Redesigning an antibody Fv against glutaredoxin 1

The target is glutaredoxin 1 from Faunimonas pinastri: MANFRVYGFETCPFCKRALNMLLLDGATIDYVKLPTLEERTAWMDERGFVDGDRTFPKVYLVDKEQEVLIGGSDALELYLHTQRAIDEQIAA

The starting Fv, numbered sequentially along each chain: VH: EVQLQQFGAELVKPGASVKISCKASGYTFTNYLMDWVKQSHGKSLEWIGDINPSKSLSVYNQKFKGKATLTVDKSSSTAYMELRSLTSEDTAIYYCARYQFGTLAHWGQGTSVTVSS VL: DIVMTQSPSSLSVSAGEKVTMSCKSSQSLSNDFGAFDYWAWYQQKPGQPPKLLISGDADQLSGVPDRFTGSGSGTDFTLTISSVQAEDLAVYYCQNYYKFRYTFGAGTKLELK

All structures and changes in binding described here are computed predictions, not measurements.

Problem: Heavy-chain Asp50 rests against target His81 and hydrogen-bonds to it. What does the replacement D50I do?

Solution: The variant ranks far lower, and the starting design remains the incumbent. Its complex cannot be modelled reliably, but isoleucine's side chain cannot form the hydrogen bond, a likely cost.

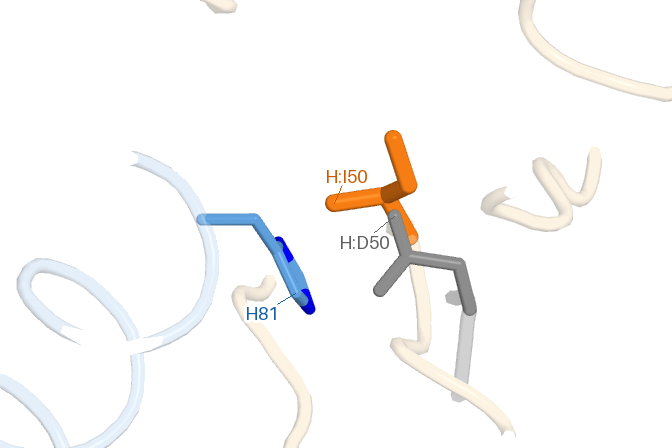
Heavy-chain D50I beside target His81, with the old side chain gray, the new one orange and target residues blue. Here and below, any dashes link polar atoms that lie close in one sampled model; the text goes by what most predictions agree on, which may be fewer bonds.

Problem: Heavy-chain Leu57 lies against target Thr82. How does L57G fare?

Solution: It is expected to be a weaker binder and is dropped. No dependable structure emerges, so lost side-chain contact and a more flexible loop are only possible explanations.

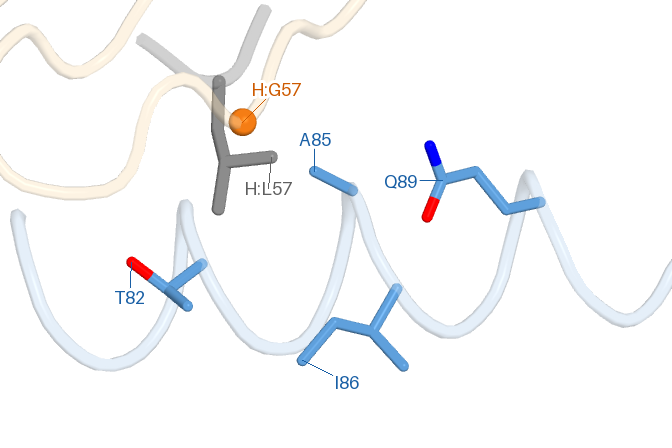
Heavy-chain L57G with target Thr82, Ala85, Ile86 and Gln89.

Problem: In the light chain, Phe36 contacts target Arg17 and Asn20, Tyr97 has no stable partner, and Lys99 grazes target Leu24 and Arg84. What follows from F36L, Y97V and K99N?

Solution: The ranking hardly moves, and the incumbent stays. Leu36 only brushes target Asn20, Val97 makes no lasting contact, and Asn99 settles against target Arg84. These changes may be minor or may cancel.

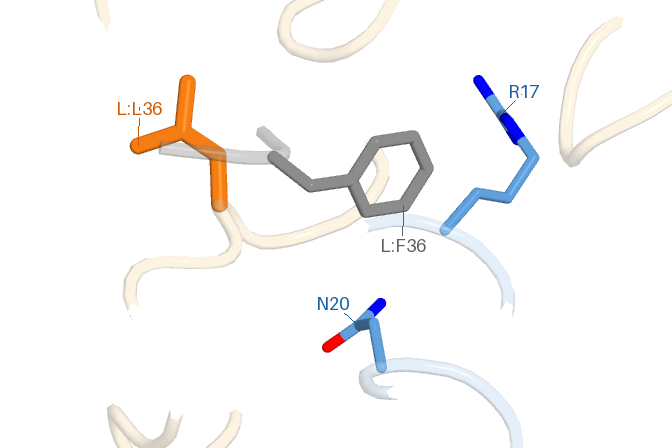
Light-chain F36L with target Arg17 and Asn20.

Problem: In the heavy chain, Tyr99 hydrogen-bonds to target Glu77, Phe101 contacts target Phe14 and Arg17, and Thr103 has no consistent contact. What happens with Y99R, F101H and T103E?

Solution: This variant is expected to be a far stronger binder and becomes the incumbent. Arg99 lies against target Glu77, His101 keeps the old contacts and adds hydrogen bonds to target Ser73, Asp74 and, through backbone, Glu77, while Glu103 forms a salt bridge with target Arg17. Matching these polar groups probably outweighs a few lost light-chain contacts, though no single replacement can be credited.

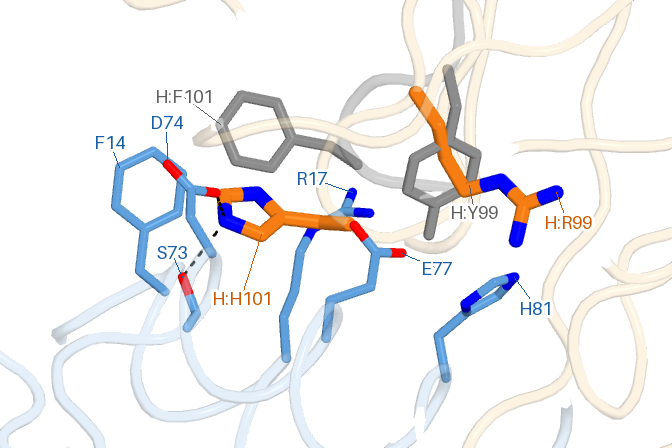
Heavy-chain F101H and Y99R with target Phe14, Arg17, Ser73, Asp74 and Glu77.

Problem: Heavy-chain His101 bonds to target Ser73 and Asp74, light-chain Tyr38 bonds to target Asn20 and touches Leu24, and light-chain Lys99 sits by the similarly charged target Arg84. How do heavy-chain H101Y and light-chain Y38S and K99L perform?

Solution: Together they rank lower and are discarded. Tyr101 keeps both bonds but loses a backbone bond to target Arg17, and Leu99 still meets target Arg84. Ser38 merely grazes target Leu24 and no longer reaches Asn20, making its shorter side chain a plausible but unproven cause.

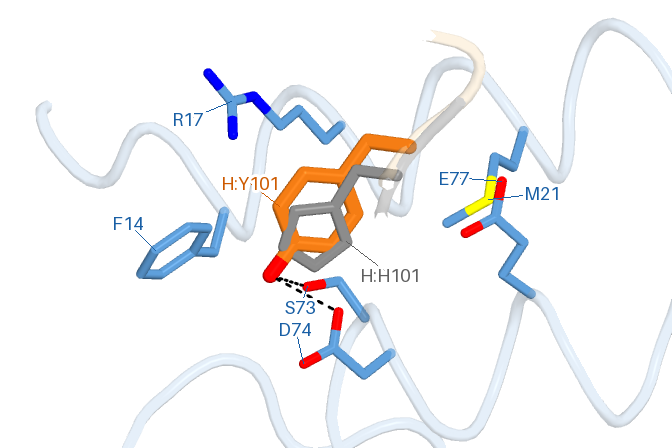
Heavy-chain H101Y with target Phe14, Arg17, Ser73, Asp74 and Glu77.

Problem: Light-chain Ala35 touches target Leu24. What is the effect of A35Y?

Solution: Predicted binding is about the same, so alanine stays. The tyrosine only skims target Lys16, while light-chain Asn31 and Phe33 regain contacts with target Asn20 and Leu19. The larger ring apparently finds little to grip.

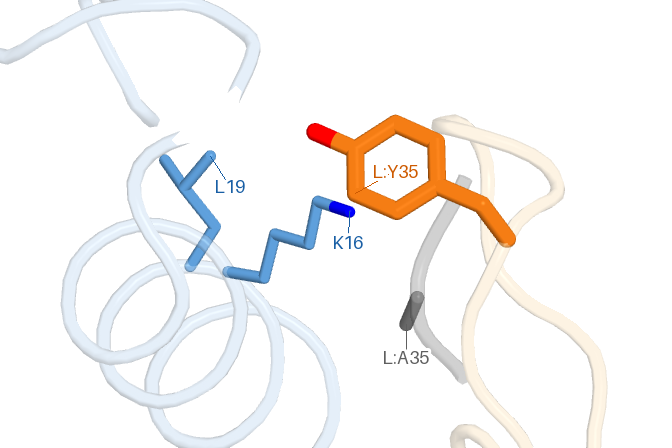
Light-chain A35Y near target Lys16 and Leu19, with the old binder overlaid on the new pose.

Problem: Heavy-chain Asn31 grazes target Leu78, heavy-chain Val59 contacts target His81 and Ala85, and light-chain Phe36 contacts target Lys16 and Asn20. What about heavy-chain N31I and V59L with light-chain F36Q?

Solution: The variant ranks about level and is not adopted. Ile31 remains peripheral, Leu59 extends to target Arg84 and Glu88, and Gln36 keeps only faint contact with target Asn20. Gains and losses may balance.

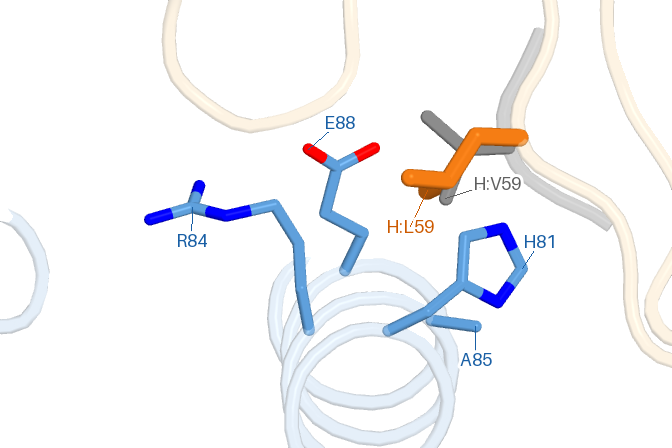
Heavy-chain V59L with target His81, Arg84, Ala85 and Glu88.

Problem: Heavy-chain Lys55 lightly touches target Thr82. How does K55N compare?

Solution: It ranks higher and becomes the incumbent. Asn55 hydrogen-bonds to target Thr82, suggesting that a short amide suits this threonine better than a long, flexible lysine. The gain comes despite losses elsewhere, including the backbone bond between heavy-chain His101 and target Arg17.

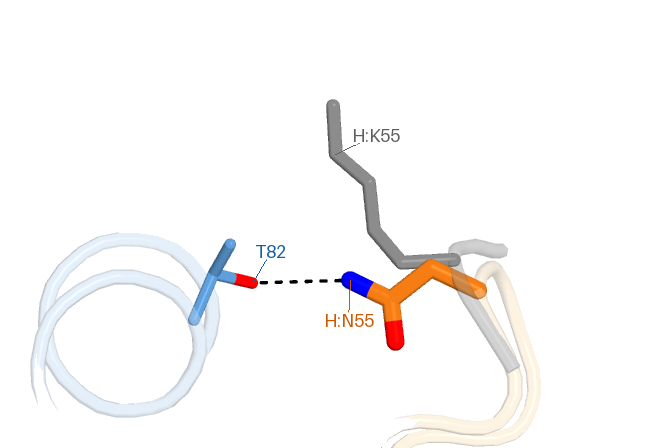
Heavy-chain K55N with target Thr82.

Problem: Heavy-chain Ser58 brushes target His81 and Ala85, light-chain Phe36 rests on target Lys16 and Asn20, and light-chain Tyr97 grazes target Leu24 and Glu77. What do heavy-chain S58A and light-chain F36L and Y97I do?

Solution: A weaker binder is expected, and the incumbent stands. Contacts at the replaced positions change too little to explain this. Elsewhere, heavy-chain Asp50 loses packing against target His81, and light-chain Phe100 against target Leu80, so the cost may be indirect.

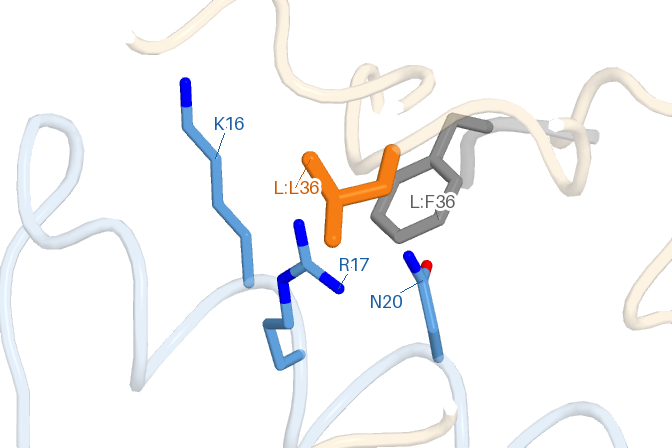
Light-chain F36L with target Lys16, Arg17 and Asn20.

Problem: Heavy-chain Asn31 skims target Leu78, heavy-chain Gly102 makes a backbone hydrogen bond to target Glu77, and light-chain Leu29 brushes target Leu24. Where do heavy-chain N31R and G102S with light-chain L29R rank?

Solution: They roughly tie with the incumbent, which is retained. Ser102 also bonds to target Glu77, and neither new arginine engages firmly. Heavy-chain Arg99 gains a salt bridge to target Glu77, perhaps offset by lost hydrogen bonds to target Asp74.

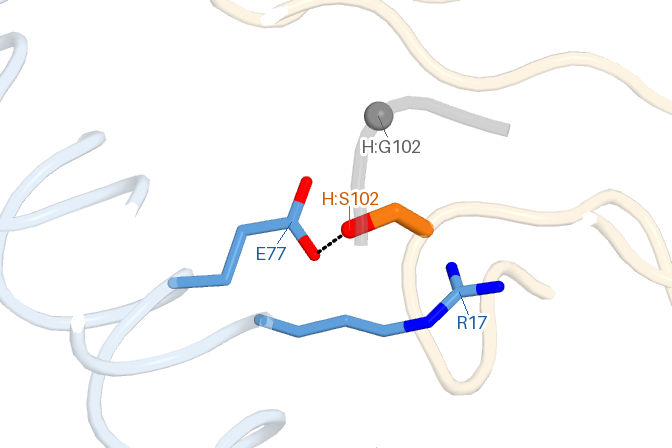
Heavy-chain G102S with target Arg17 and Glu77.

Problem: Heavy-chain Ser58 makes glancing contact with target His81 and Ala85. What comes of S58N?

Solution: The rank is essentially unchanged, and serine stays. Asn58 touches the same residues just as lightly, so this side chain probably contributes little.

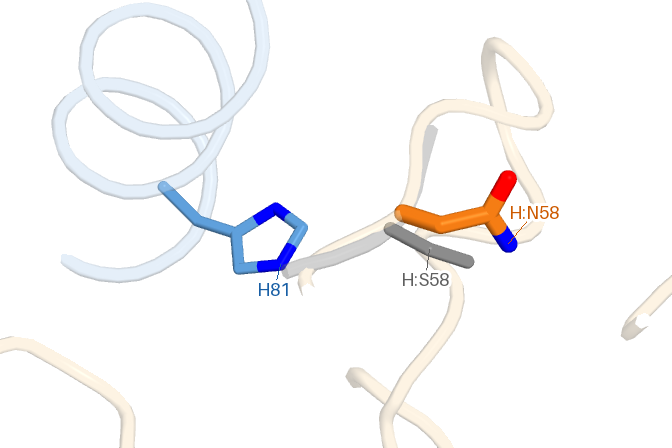
Heavy-chain S58N with target His81.

Problem: In the heavy chain, Asn55 bonds to target Thr82, Arg99 contacts target Glu77, and His101 bonds to target Ser73 and Asp74. What if N55K, R99Y and H101F restore the starting residues?

Solution: The variant is expected to be a far weaker binder and is rejected. Tyr99 recovers its bond to target Glu77 and Phe101 makes broad contact, but these positions lose their bonds to target Thr82, Ser73 and Asp74. Polar pairing seems important, and the retained heavy-chain Glu103 cannot sustain the ranking alone.

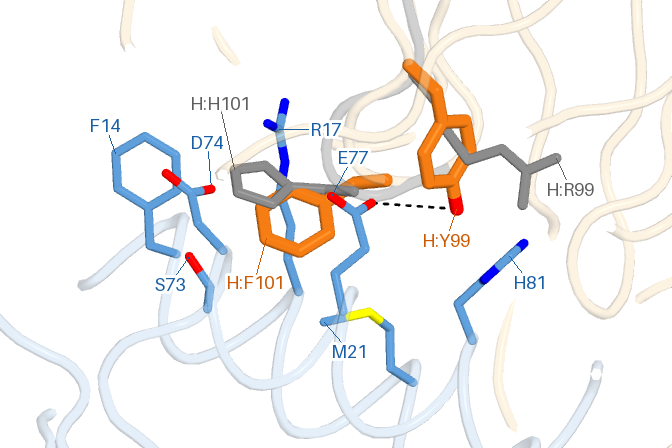
Heavy-chain H101F and R99Y with target Phe14, Arg17, Met21, Ser73, Asp74 and Glu77.

Problem: Heavy-chain Gln100 touches and hydrogen-bonds to target Asp74. How does Q100R fare?

Solution: Expected to be a stronger binder, it takes over as incumbent. Arg100 forms a salt bridge with target Asp74 and lies against target Phe14. Its positive charge and longer reach probably both help.

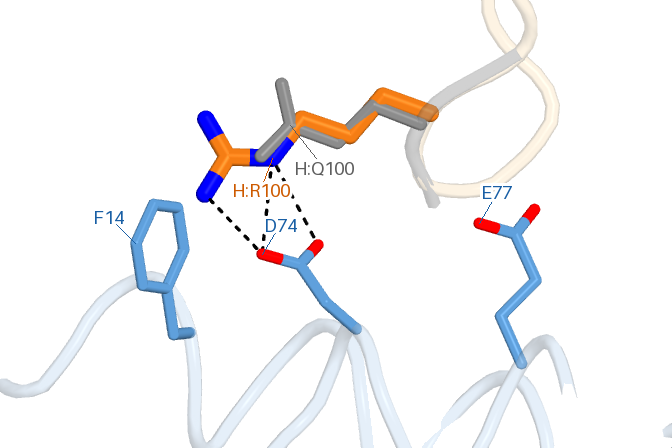
Heavy-chain Q100R with target Phe14, Asp74 and Glu77.

Problem: Heavy-chain Val59 sits against target His81 and Ala85. What does V59K change?

Solution: The variant ranks about the same, so valine remains. Lys59 contacts target Arg84, Ala85 and Glu88 but leaves His81 and forms no salt bridge, apparently an even trade.

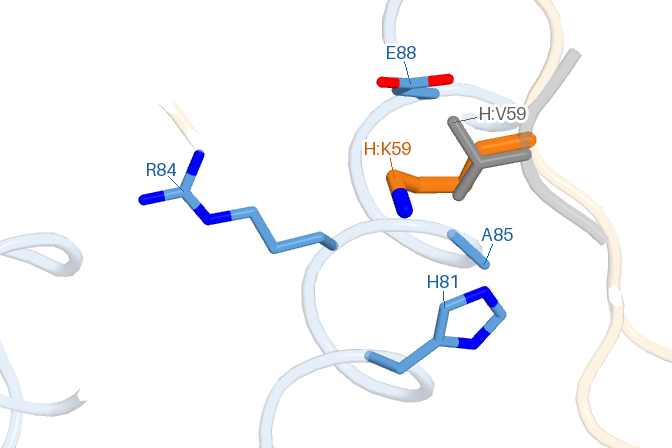
Heavy-chain V59K with target His81, Arg84, Ala85 and Glu88.

Problem: Heavy-chain Asn52 bonds to target Thr82, heavy-chain Arg100 pairs with target Asp74, and light-chain Phe100 covers target Leu80, His81 and Arg84. What results from heavy-chain N52L and R100N with light-chain F100L?

Solution: This combination ranks far lower and is set aside. Leu52 exchanges its hydrogen bond for contact with target Leu78, Asn100 scarcely reaches target Asp74, and Leu100 loses target Arg84. Given the Q100R result, the missing salt bridge probably contributes, though its share is unknown.

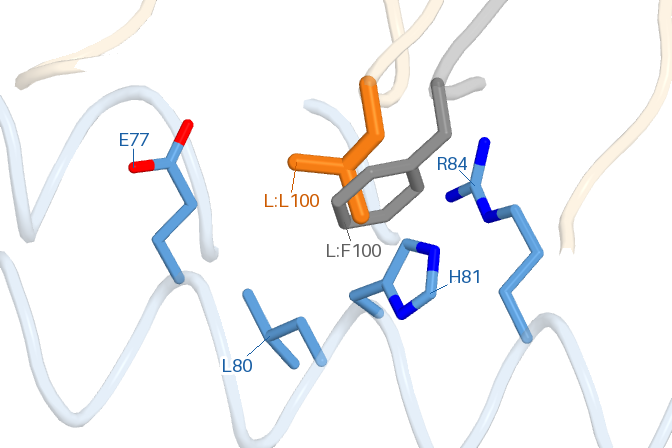
Light-chain F100L with target Glu77, Leu80, His81 and Arg84.

The best design carries heavy-chain K55N, Y99R, Q100R, F101H and T103E with the light chain unchanged. It ranks far higher than the start, and its interface is predicted with confidence.

Its sequence: VH: EVQLQQFGAELVKPGASVKISCKASGYTFTNYLMDWVKQSHGKSLEWIGDINPSNSLSVYNQKFKGKATLTVDKSSSTAYMELRSLTSEDTAIYYCARRRHGELAHWGQGTSVTVSS VL: DIVMTQSPSSLSVSAGEKVTMSCKSSQSLSNDFGAFDYWAWYQQKPGQPPKLLISGDADQLSGVPDRFTGSGSGTDFTLTISSVQAEDLAVYYCQNYYKFRYTFGAGTKLELK

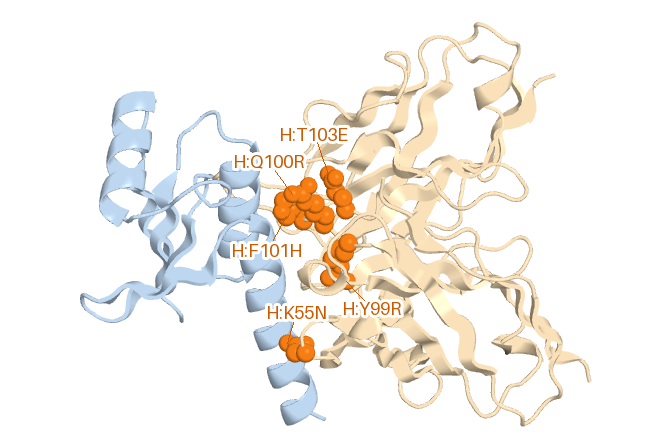
The final complex, with the target pale blue, the binder pale orange and side chains that differ from the start as orange spheres.

The predictions favor a polar, charged third heavy-chain loop: Arg100 for target Asp74 and Phe14, plus the jointly introduced Arg99 against target Glu77, His101 bonding to target Ser73 and Asp74, and Glu103 pairing with target Arg17. They also favor short hydrogen-bonding side chains facing target His81 and Thr82, supplied by heavy-chain Asp50, Asn52 and Asn55. The light-chain aromatics Tyr38 and Phe100 appear worth keeping, although they, like heavy-chain Asn52, are tested only in combinations.

Heavy-chain positions 31 and 59 and light-chain position 35 tolerate the replacements tried without benefit. The predictions argue against hydrophobic isoleucine at heavy-chain 50, glycine at heavy-chain 57, and combinations that strip away the polar partners of target Ser73, Asp74 and Thr82.